Target, the replicative DNA helicase from Gammaproteobacteria: MSEIKDRQMEGLKLPPHSLEAEQSVLGGLMIDNERWDNVSERVTADDFYSRPHRTIFAQMQRLLELGKPIDLITLSEALEQNAELESVGGFAYLAELSKKYAKCSQY

Starting antibody Fv, numbered sequentially along each chain: VH: QVQLVQSGAEVKKPGASVKVSCKASGYISTNDIIHWVRQAPGQGLEWMGWIRLGKGFKNYAQKVQGRVTMTADTSTSTAYMDLRSLRSDDTAVYYCARMDREDDTDVWGQGTTVTVSS VL: DIVMTQTPLSLSVTPGQPASISCKSSQSLELNDVTTILYWYLQKPGQPPQLLIYEASNRASGVPDRFSGSGSGTDFTLKISRVEAEDVGIYYCMQERESPFTFGQGTKVEIK

Co-folded model of the target and the binder:
Amino acid sequence: MSEIKDRQMEGLKLPPHSLEAEQSVLGGLMIDNERWDNVSERVTADDFYSRPHRTIFAQMQRLLELGKPIDLITLSEALEQNAELESVGGFAYLAELSKKYAKCSQY
Amino acid sequence: QVQLVQSGAEVKKPGASVKVSCKASGYISTNDIIHWVRQAPGQGLEWMGWIRLGKGFKNYAQKVQGRVTMTADTSTSTAYMDLRSLRSDDTAVYYCARMDREDDTDVWGQGTTVTVSS
Amino acid sequence: DIVMTQTPLSLSVTPGQPASISCKSSQSLELNDVTTILYWYLQKPGQPPQLLIYEASNRASGVPDRFSGSGSGTDFTLKISRVEAEDVGIYYCMQERESPFTFGQGTKVEIK
Repeated sequence: MSEIKDRQMEGLKLPPHSLEAEQSVLGGLMIDNERWDNVSERVTADDFYSRPHRTIFAQMQRLLELGKPIDLITLSEALEQNAELESVGGFAYLAELSKKYAKCSQY
Repeated sequence: QVQLVQSGAEVKKPGASVKVSCKASGYISTNDIIHWVRQAPGQGLEWMGWIRLGKGFKNYAQKVQGRVTMTADTSTSTAYMDLRSLRSDDTAVYYCARMDREDDTDVWGQGTTVTVSS
Repeated sequence: DIVMTQTPLSLSVTPGQPASISCKSSQSLELNDVTTILYWYLQKPGQPPQLLIYEASNRASGVPDRFSGSGSGTDFTLKISRVEAEDVGIYYCMQERESPFTFGQGTKVEIK
């Protein structure tokens, strides 16, 4: 079991080893919420080095705990309601994560 | 208040290994990251890598990749840096540091002098 | 690797006069529009480094307000409005934008 999970995780660079790896994890989760179960087994918000990325991941966790999907709209709304959207880089940064870094994470 | 206390000075020959310890006193989280930074005599600071205490995740500088192993013992709140195949240019003061980027505070150890000479 | 270049490498300052240290990175240190992954450290003689400025412009706890950081992108500056004797040491800029984390060469500040 653990060896099979480890091979599935190699392409995701878990836990993140760099800010770019963190961006790839977050972007990937925004596009493919099915990754959540595998990612959450190994990574918590505190495993992110960057404070903005910790905040984003924590909100992703809250959304899924409430039975809501993670996407650009729901995530930005949740961050705004919690007065966190501007401090993480705003809607523009979330859009960058979902478009640019989600595709890179598939490498 | 958290303090990091490092092991004592070491004198080694080329080709040997050294293991430096970094013990935290006071409160420290299993999610804290311990960085290792070295400073050769009269030189600047060089980052070597970090280890996350609880899960043991690591990130090494490419320059020392293959020669360094960072470990942690959470039961004793102690991080270790093991540098193998020592060379004379590994002579430096080795620091451990908790660089807390949530609170933007740092705690640094006192440094451990490692001298590599034949 | 991101190369951090400090100028000057050495600085002699009359007490009470200002000092300014430049740090240039080979790549942008911006994570996004609001977060800059650039830090300033002071290493006083015989001591480990201590954090002065985080995220380019924010003073760390306990750091006097005569220290200020500014800049964005690849160009950063640390200013000391009035240098005091306790400010003697070597100042380093450091980036955590990408691994390996790298320091500038250091700027030695002395009192003349």

All structures and outcomes here were predicted computationally, and none has been tested by experiment.

## Variant 1

VH Asn31Ser was paired with VH Arg101Gln. Asn31 had hydrogen-bonded to target Asp46, while Arg101 lay against target Tyr49 and made a backbone hydrogen bond to target Arg51.

The pair was predicted to be harmless but no improvement, so the start remained the parent sequence. Ser31 still touched Asp46 without the hydrogen bond, and Gln101 only grazed the target, suggesting that neither original side chain was essential.

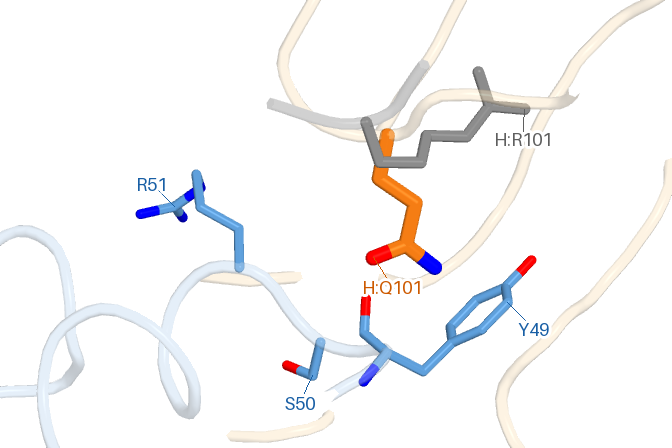
VH Arg101Gln beside target Tyr49, Ser50 and Arg51, with the old side chain gray, the new one orange and target residues blue. Only one of the repeated predictions is pictured each time, with dashes for its possible hydrogen bonds; some don't hold up in repeat predictions, and the text doesn't count them.

## Variant 2

VL Leu31Met changed a residue resting on target His53 and Tyr93, and VL Glu96Gly changed one hydrogen-bonded to target Tyr49.

This variant was expected to be a much weaker binder and was dropped. No reliable pose emerged. Glycine cannot supply a side-chain hydrogen bond, and flexible methionine may fit the aromatic patch less snugly than leucine.

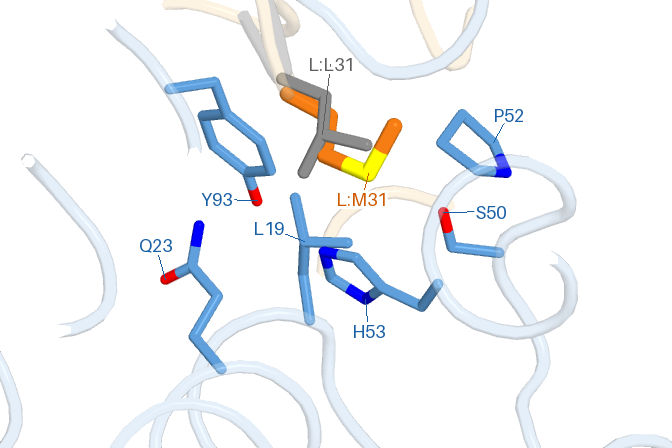
VL Leu31Met near target Leu19, Pro52, His53 and Tyr93.

## Variant 3

VL Asn32Met and VL Val34Asp both fell in CDR-L1. Asn32 had hydrogen-bonded to the target's Val88 backbone and touched its Gly89 and Tyr93, while Val34 skimmed target residues 86–89.

The edits were predicted to weaken binding greatly and were not kept. The antibody's placement became uncertain. Losing the amide's hydrogen bond or partly burying a charge near target Glu86 could each have contributed.

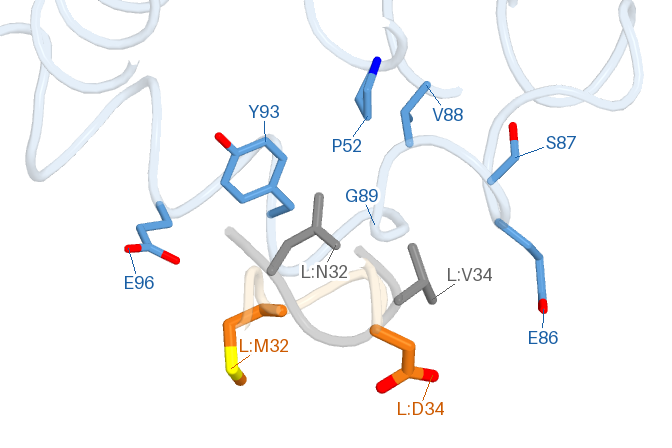
VL Asn32Met and Val34Asp overlaid on the parent pose, near target Glu86, Val88 and Tyr93.

## Variant 4

VH Ile33Leu came with VL Val34Arg. Ile33 had sat against target Tyr49, and Val34 lightly touched target residues 86–89.

A large loss of affinity was expected, and the parent sequence stayed. With no dependable pose, the cause was unclear. Leucine's different branching may have fitted the tyrosine poorly, or arginine may have crowded the valine's site.

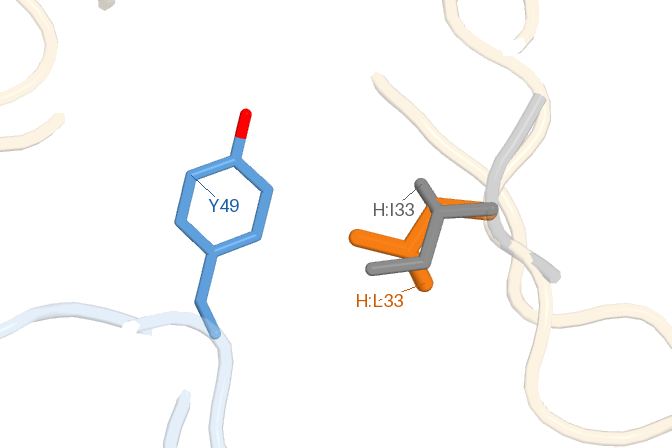
VH Ile33Leu overlaid on the parent pose beside target Tyr49.

## Variant 5

VH Arg52Gly and VH Asn59Ser altered CDR-H2. Arg52 had hydrogen-bonded to the backbone of target Asp46 and Asp47, whereas Asn59 only brushed target His17.

Predicted to be harmful, the pair was set aside. The binding mode was unresolved, but removing arginine's hydrogen-bond donors from this acidic patch seemed the likelier cost.

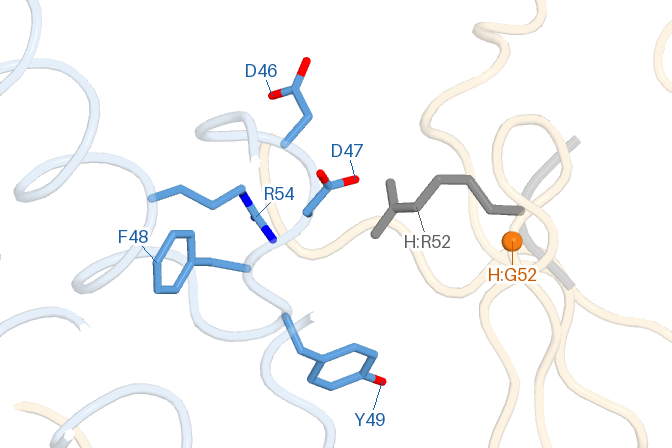
VH Arg52Gly near target Asp46, Asp47 and Tyr49.

## Variant 6

VH Phe57Thr replaced a ring lying on target Pro15, and VH Glu102Asp shortened a side chain salt-bridged to target Arg54.

The variant was expected to be a stronger binder and became the parent sequence. Thr57 now met target His17, while Asp102 made only faint contact with target Arg51 and Arg54. A smaller residue may have suited the target's Pro15–His17 loop well enough to outweigh the lost salt bridge, although neither edit was tested alone.

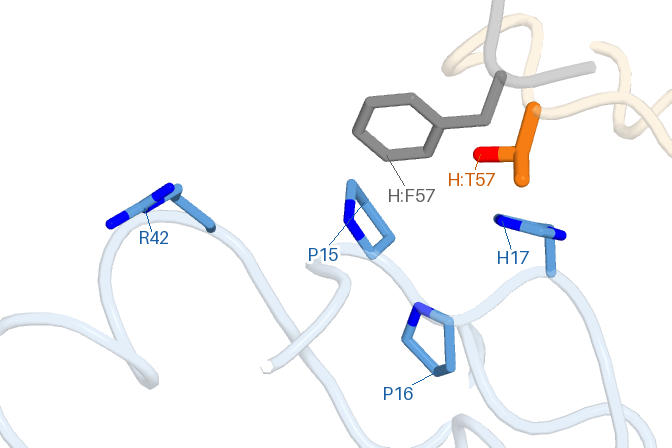
VH Phe57Thr beside target Pro15, Pro16 and His17.

## Variant 7

VH Arg52His was combined with VL Asn32Met. Both old residues had hydrogen-bonded to the target's backbone, Arg52 at Asp46 and Asp47, and Asn32 at Val88.

These edits were expected to reduce affinity sharply and were discarded. No trustworthy pose was found. Histidine probably lacked arginine's reach, and methionine has no side-chain donor to replace asparagine's.

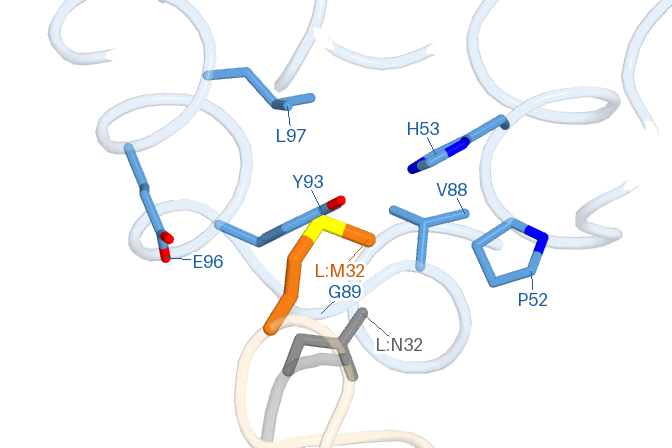
VL Asn32Met overlaid on the parent pose, near target Val88, Gly89 and Tyr93.

## Variant 8

The edits were VH His35Leu and VH Lys55Met. In the parent sequence, His35 hydrogen-bonded to target Tyr49. Lys55 formed a salt bridge with target Asp47 and a hydrogen bond to the backbone of target Arg42.

Binding was predicted to weaken greatly, so neither was retained. The complex could not be modelled reliably. Both replacements were nonpolar, which plausibly left polar target groups without partners.

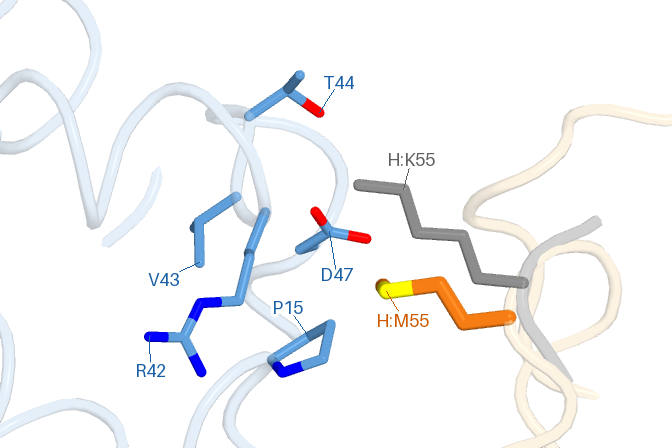
VH Lys55Met overlaid on the parent pose, near target Arg42 and Asp47.

## Variant 9

VH Asp102Trp accompanied VL Val34Thr. Asp102 had just reached target Arg51 and Arg54, and Val34 now rested on target Ser87.

The combination was predicted to be very harmful and was dropped. It gave no clear pose. A bulky indole in place of an acid may have suited the two arginines poorly, while threonine kept valine's shape but added polarity.

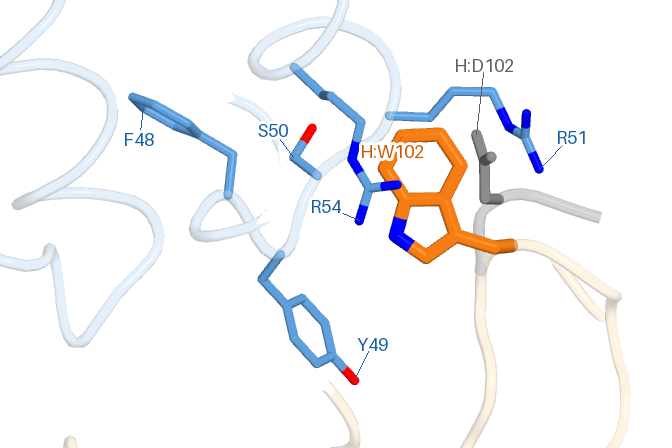
VH Asp102Trp near target Tyr49, Arg51 and Arg54.

## Variant 10

VH His35Phe changed a hydrogen-bond partner of target Tyr49, and VL Arg97Ser shortened a residue lying against target Leu19.

A far weaker binder was expected, leaving the parent sequence unchanged. Its placement was uncertain. Phenylalanine lacks histidine's ring nitrogens, so aromatic character alone may have been insufficient, and serine was probably too short to reach Leu19.

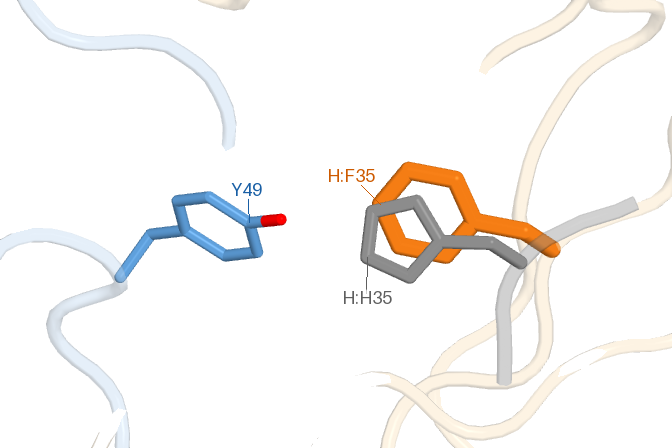
VH His35Phe beside target Tyr49.

## Variant 11

VH Trp50Thr was made with VL Arg97Val. Trp50 had contacted target His17 and Tyr49, and Arg97 target Leu19.

The pair was expected to reduce affinity and was not carried forward. Thr50 touched target Pro16 and hydrogen-bonded to its backbone, while Val97 scarcely reached Leu19. VH His35 switched its hydrogen bond from Tyr49 to His17, and VH Asn31 lost target Asp46. The interface appeared to have shifted, with the new contacts failing to compensate for the old.

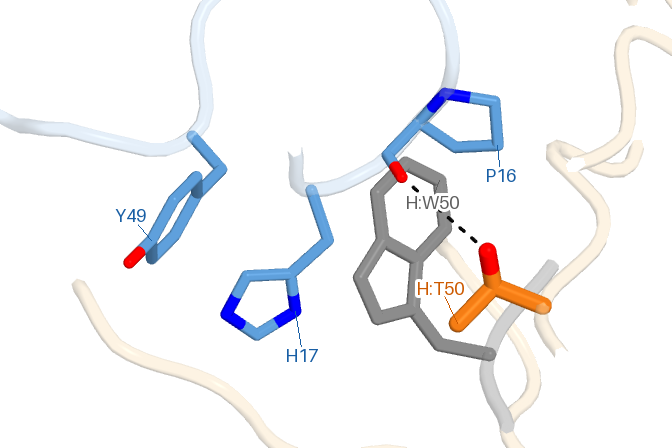
VH Trp50Thr near target Pro16, His17 and Tyr49.

## Variant 12

VH Thr57Trp and VL Thr35Met replaced threonines that touched target His17 and Pro52, respectively.

Together they were predicted to weaken binding severely, and both were discarded. No reliable pose remained. Either larger side chain may have crowded the target, consistent with the earlier predicted gain when VH position 57 became smaller.

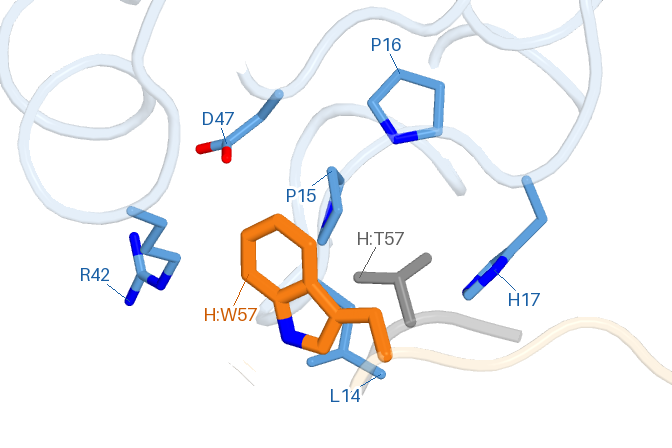
VH Thr57Trp near target Pro15, Pro16 and His17.

## Variant 13

VH Asn31His was joined by VL Val34Lys. Asn31 had hydrogen-bonded to target Asp46, and Val34 had contacted target Ser87.

Affinity was expected to fall steeply, so the parent sequence stood. The binding mode was unclear. Serine had been tolerated at VH position 31, which cast suspicion on the long, charged lysine, although histidine's bulk could also have mattered.

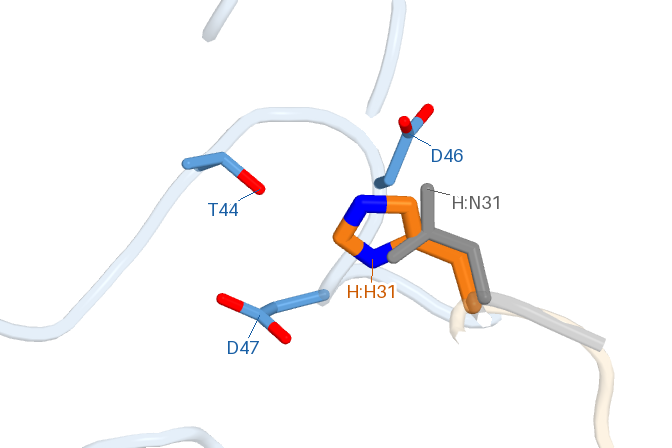
VH Asn31His overlaid on the parent pose, near target Thr44, Asp46 and Asp47.

## Variant 14

VH His35Trp was paired with VL Ile37Leu. His35 had both lain against and hydrogen-bonded to target Tyr49, while Ile37 only grazed target Leu19.

The edits were predicted to be helpful, and both entered the parent sequence. Trp35 kept the hydrogen bond, and Leu37 remained peripheral. Unlike leucine or phenylalanine, tryptophan has a ring NH, which may explain its acceptance at VH position 35. The contacts did not explain the gain itself.

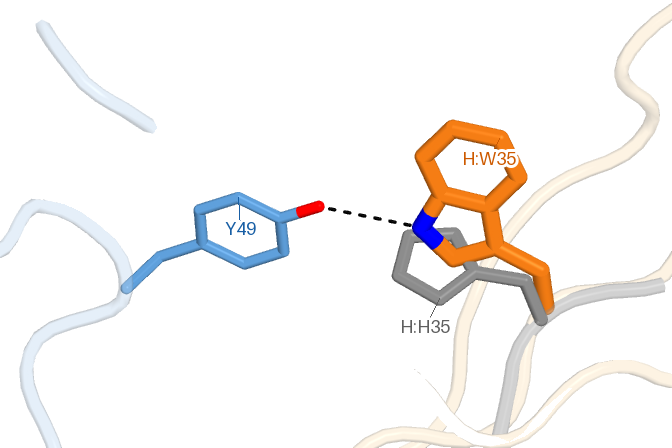
VH His35Trp beside target Tyr49.

## Variant 15

VH Arg52Tyr came with VL Val34Lys. Arg52 had donated hydrogen bonds to the backbone of target Asp46 and Asp47, and Val34 sat against target Ser87.

This was expected to be a much weaker binder and was set aside. It could not be placed with confidence. Tyrosine lacks arginine's charge and multiple donors, but the lysine, shared with variant 13, may equally have been responsible.

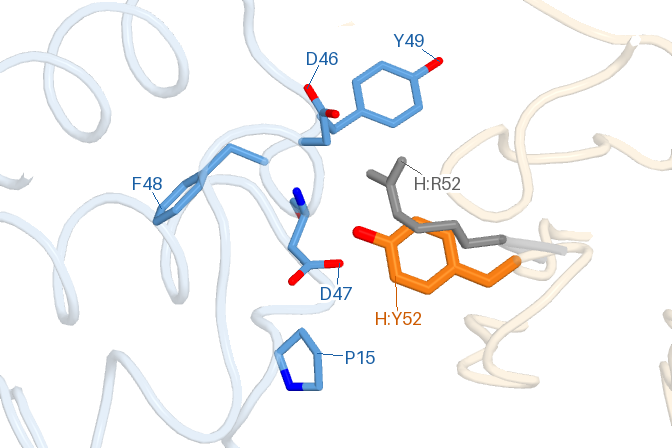
VH Arg52Tyr overlaid on the parent pose, near target Asp46 and Asp47.

## Variant 16

VL Glu96Asp and VL Phe101Thr altered CDR-L3. Both old residues had touched target Tyr49, with Glu96 also hydrogen-bonding to it.

The pair was predicted to strengthen binding and was carried forward. Asp96 kept both Tyr49 interactions and added a backbone hydrogen bond to target His17, which Thr101 brushed. VH Trp50, Thr57 and Asn59 gained contact with target Pro16. Meanwhile, VH Trp50 left His17, VH Trp35 lost its hydrogen bond to Tyr49, and VH Arg52 lost its bond to the backbone of target Asp47. The smaller side chains may have let the target's loop settle more favorably.

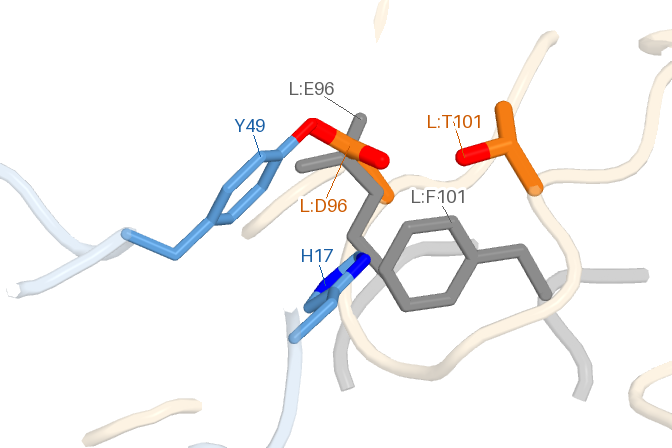
VL Glu96Asp and Phe101Thr beside target His17 and Tyr49.

## Variant 17

VH Asp102Asn and VL Glu98Val replaced acids in slight contact with target Arg54 and His17, respectively.

They were predicted to be very harmful and were not kept. Asn102 hydrogen-bonded to Arg54, and Val98 made no consistent contact. VH Trp50, Thr57 and Asn59 lost target Pro16, although some earlier contacts returned. Losing that packing, or the attraction between the acids and the target's basic residues, may have outweighed the added hydrogen bonds.

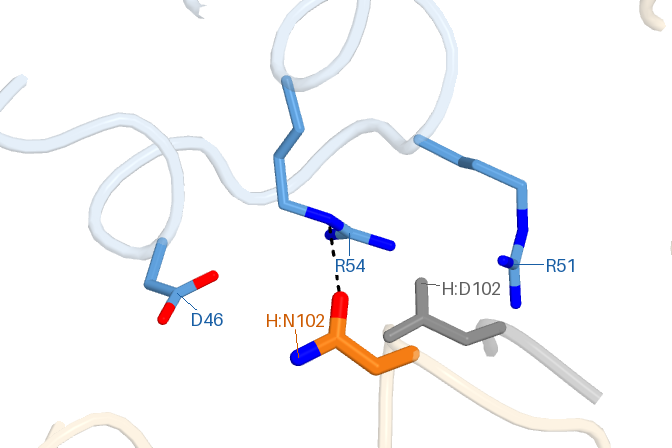
VH Asp102Asn near target Asp46, Arg51 and Arg54.

## Final design

Variant 16 was the best overall: VH: QVQLVQSGAEVKKPGASVKVSCKASGYISTNDIIWWVRQAPGQGLEWMGWIRLGKGTKNYAQKVQGRVTMTADTSTSTAYMDLRSLRSDDTAVYYCARMDRDDDTDVWGQGTTVTVSS VL: DIVMTQTPLSLSVTPGQPASISCKSSQSLELNDVTTLLYWYLQKPGQPPQLLIYEASNRASGVPDRFSGSGSGTDFTLKISRVEAEDVGIYYCMQDRESPTTFGQGTKVEIK

It carried VH His35Trp, Phe57Thr and Glu102Asp with VL Ile37Leu, Glu96Asp and Phe101Thr. It was expected to be a far stronger binder than the start, and its interface was modelled with confidence.

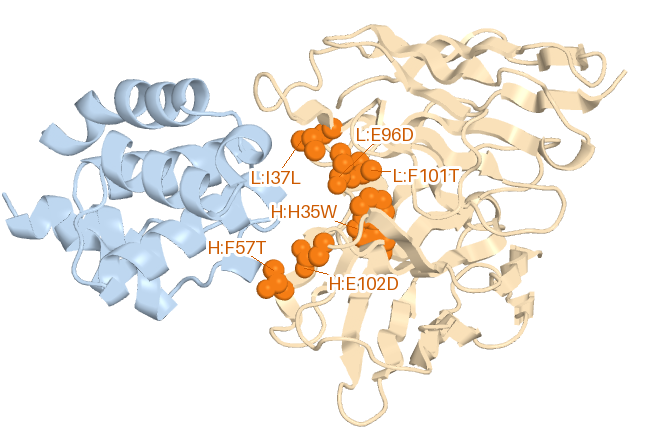
The final complex, with the target pale blue, the binder pale orange and side chains that differ from the start as orange spheres.

## What the target favors

The predictions favored surrounding target Tyr49 with hydrophobic side chains, VH Ile33 and Trp50, and a short hydrogen-bond acceptor, VL Asp96. The target's acidic Asp46–Asp47 patch suited the basic VH Arg52 and Lys55, while VL Glu55 and Arg97 formed salt bridges with target Arg51 and Glu20, respectively. In CDR-L1, compact VL Leu31, Val34 and Thr35 covered the target around Pro52, Ser87 and Tyr93, and the amide of VL Asn32 bonded to the target's backbone. Near target Pro16 and His17, the preferred designs had threonine in place of an aromatic ring at VH 57 and VL 101.

Because every edit came in a pair, preferences at single positions remain inferences. The predictions argued against replacing VH Arg52, shrinking VH Trp50 or VL Arg97, putting polar or charged residues at VL 34, and neutralizing VH 102 and VL 98 together. They also disfavored side chains unable to hydrogen-bond at VH 35, VH 55, VL 32 and VL 96.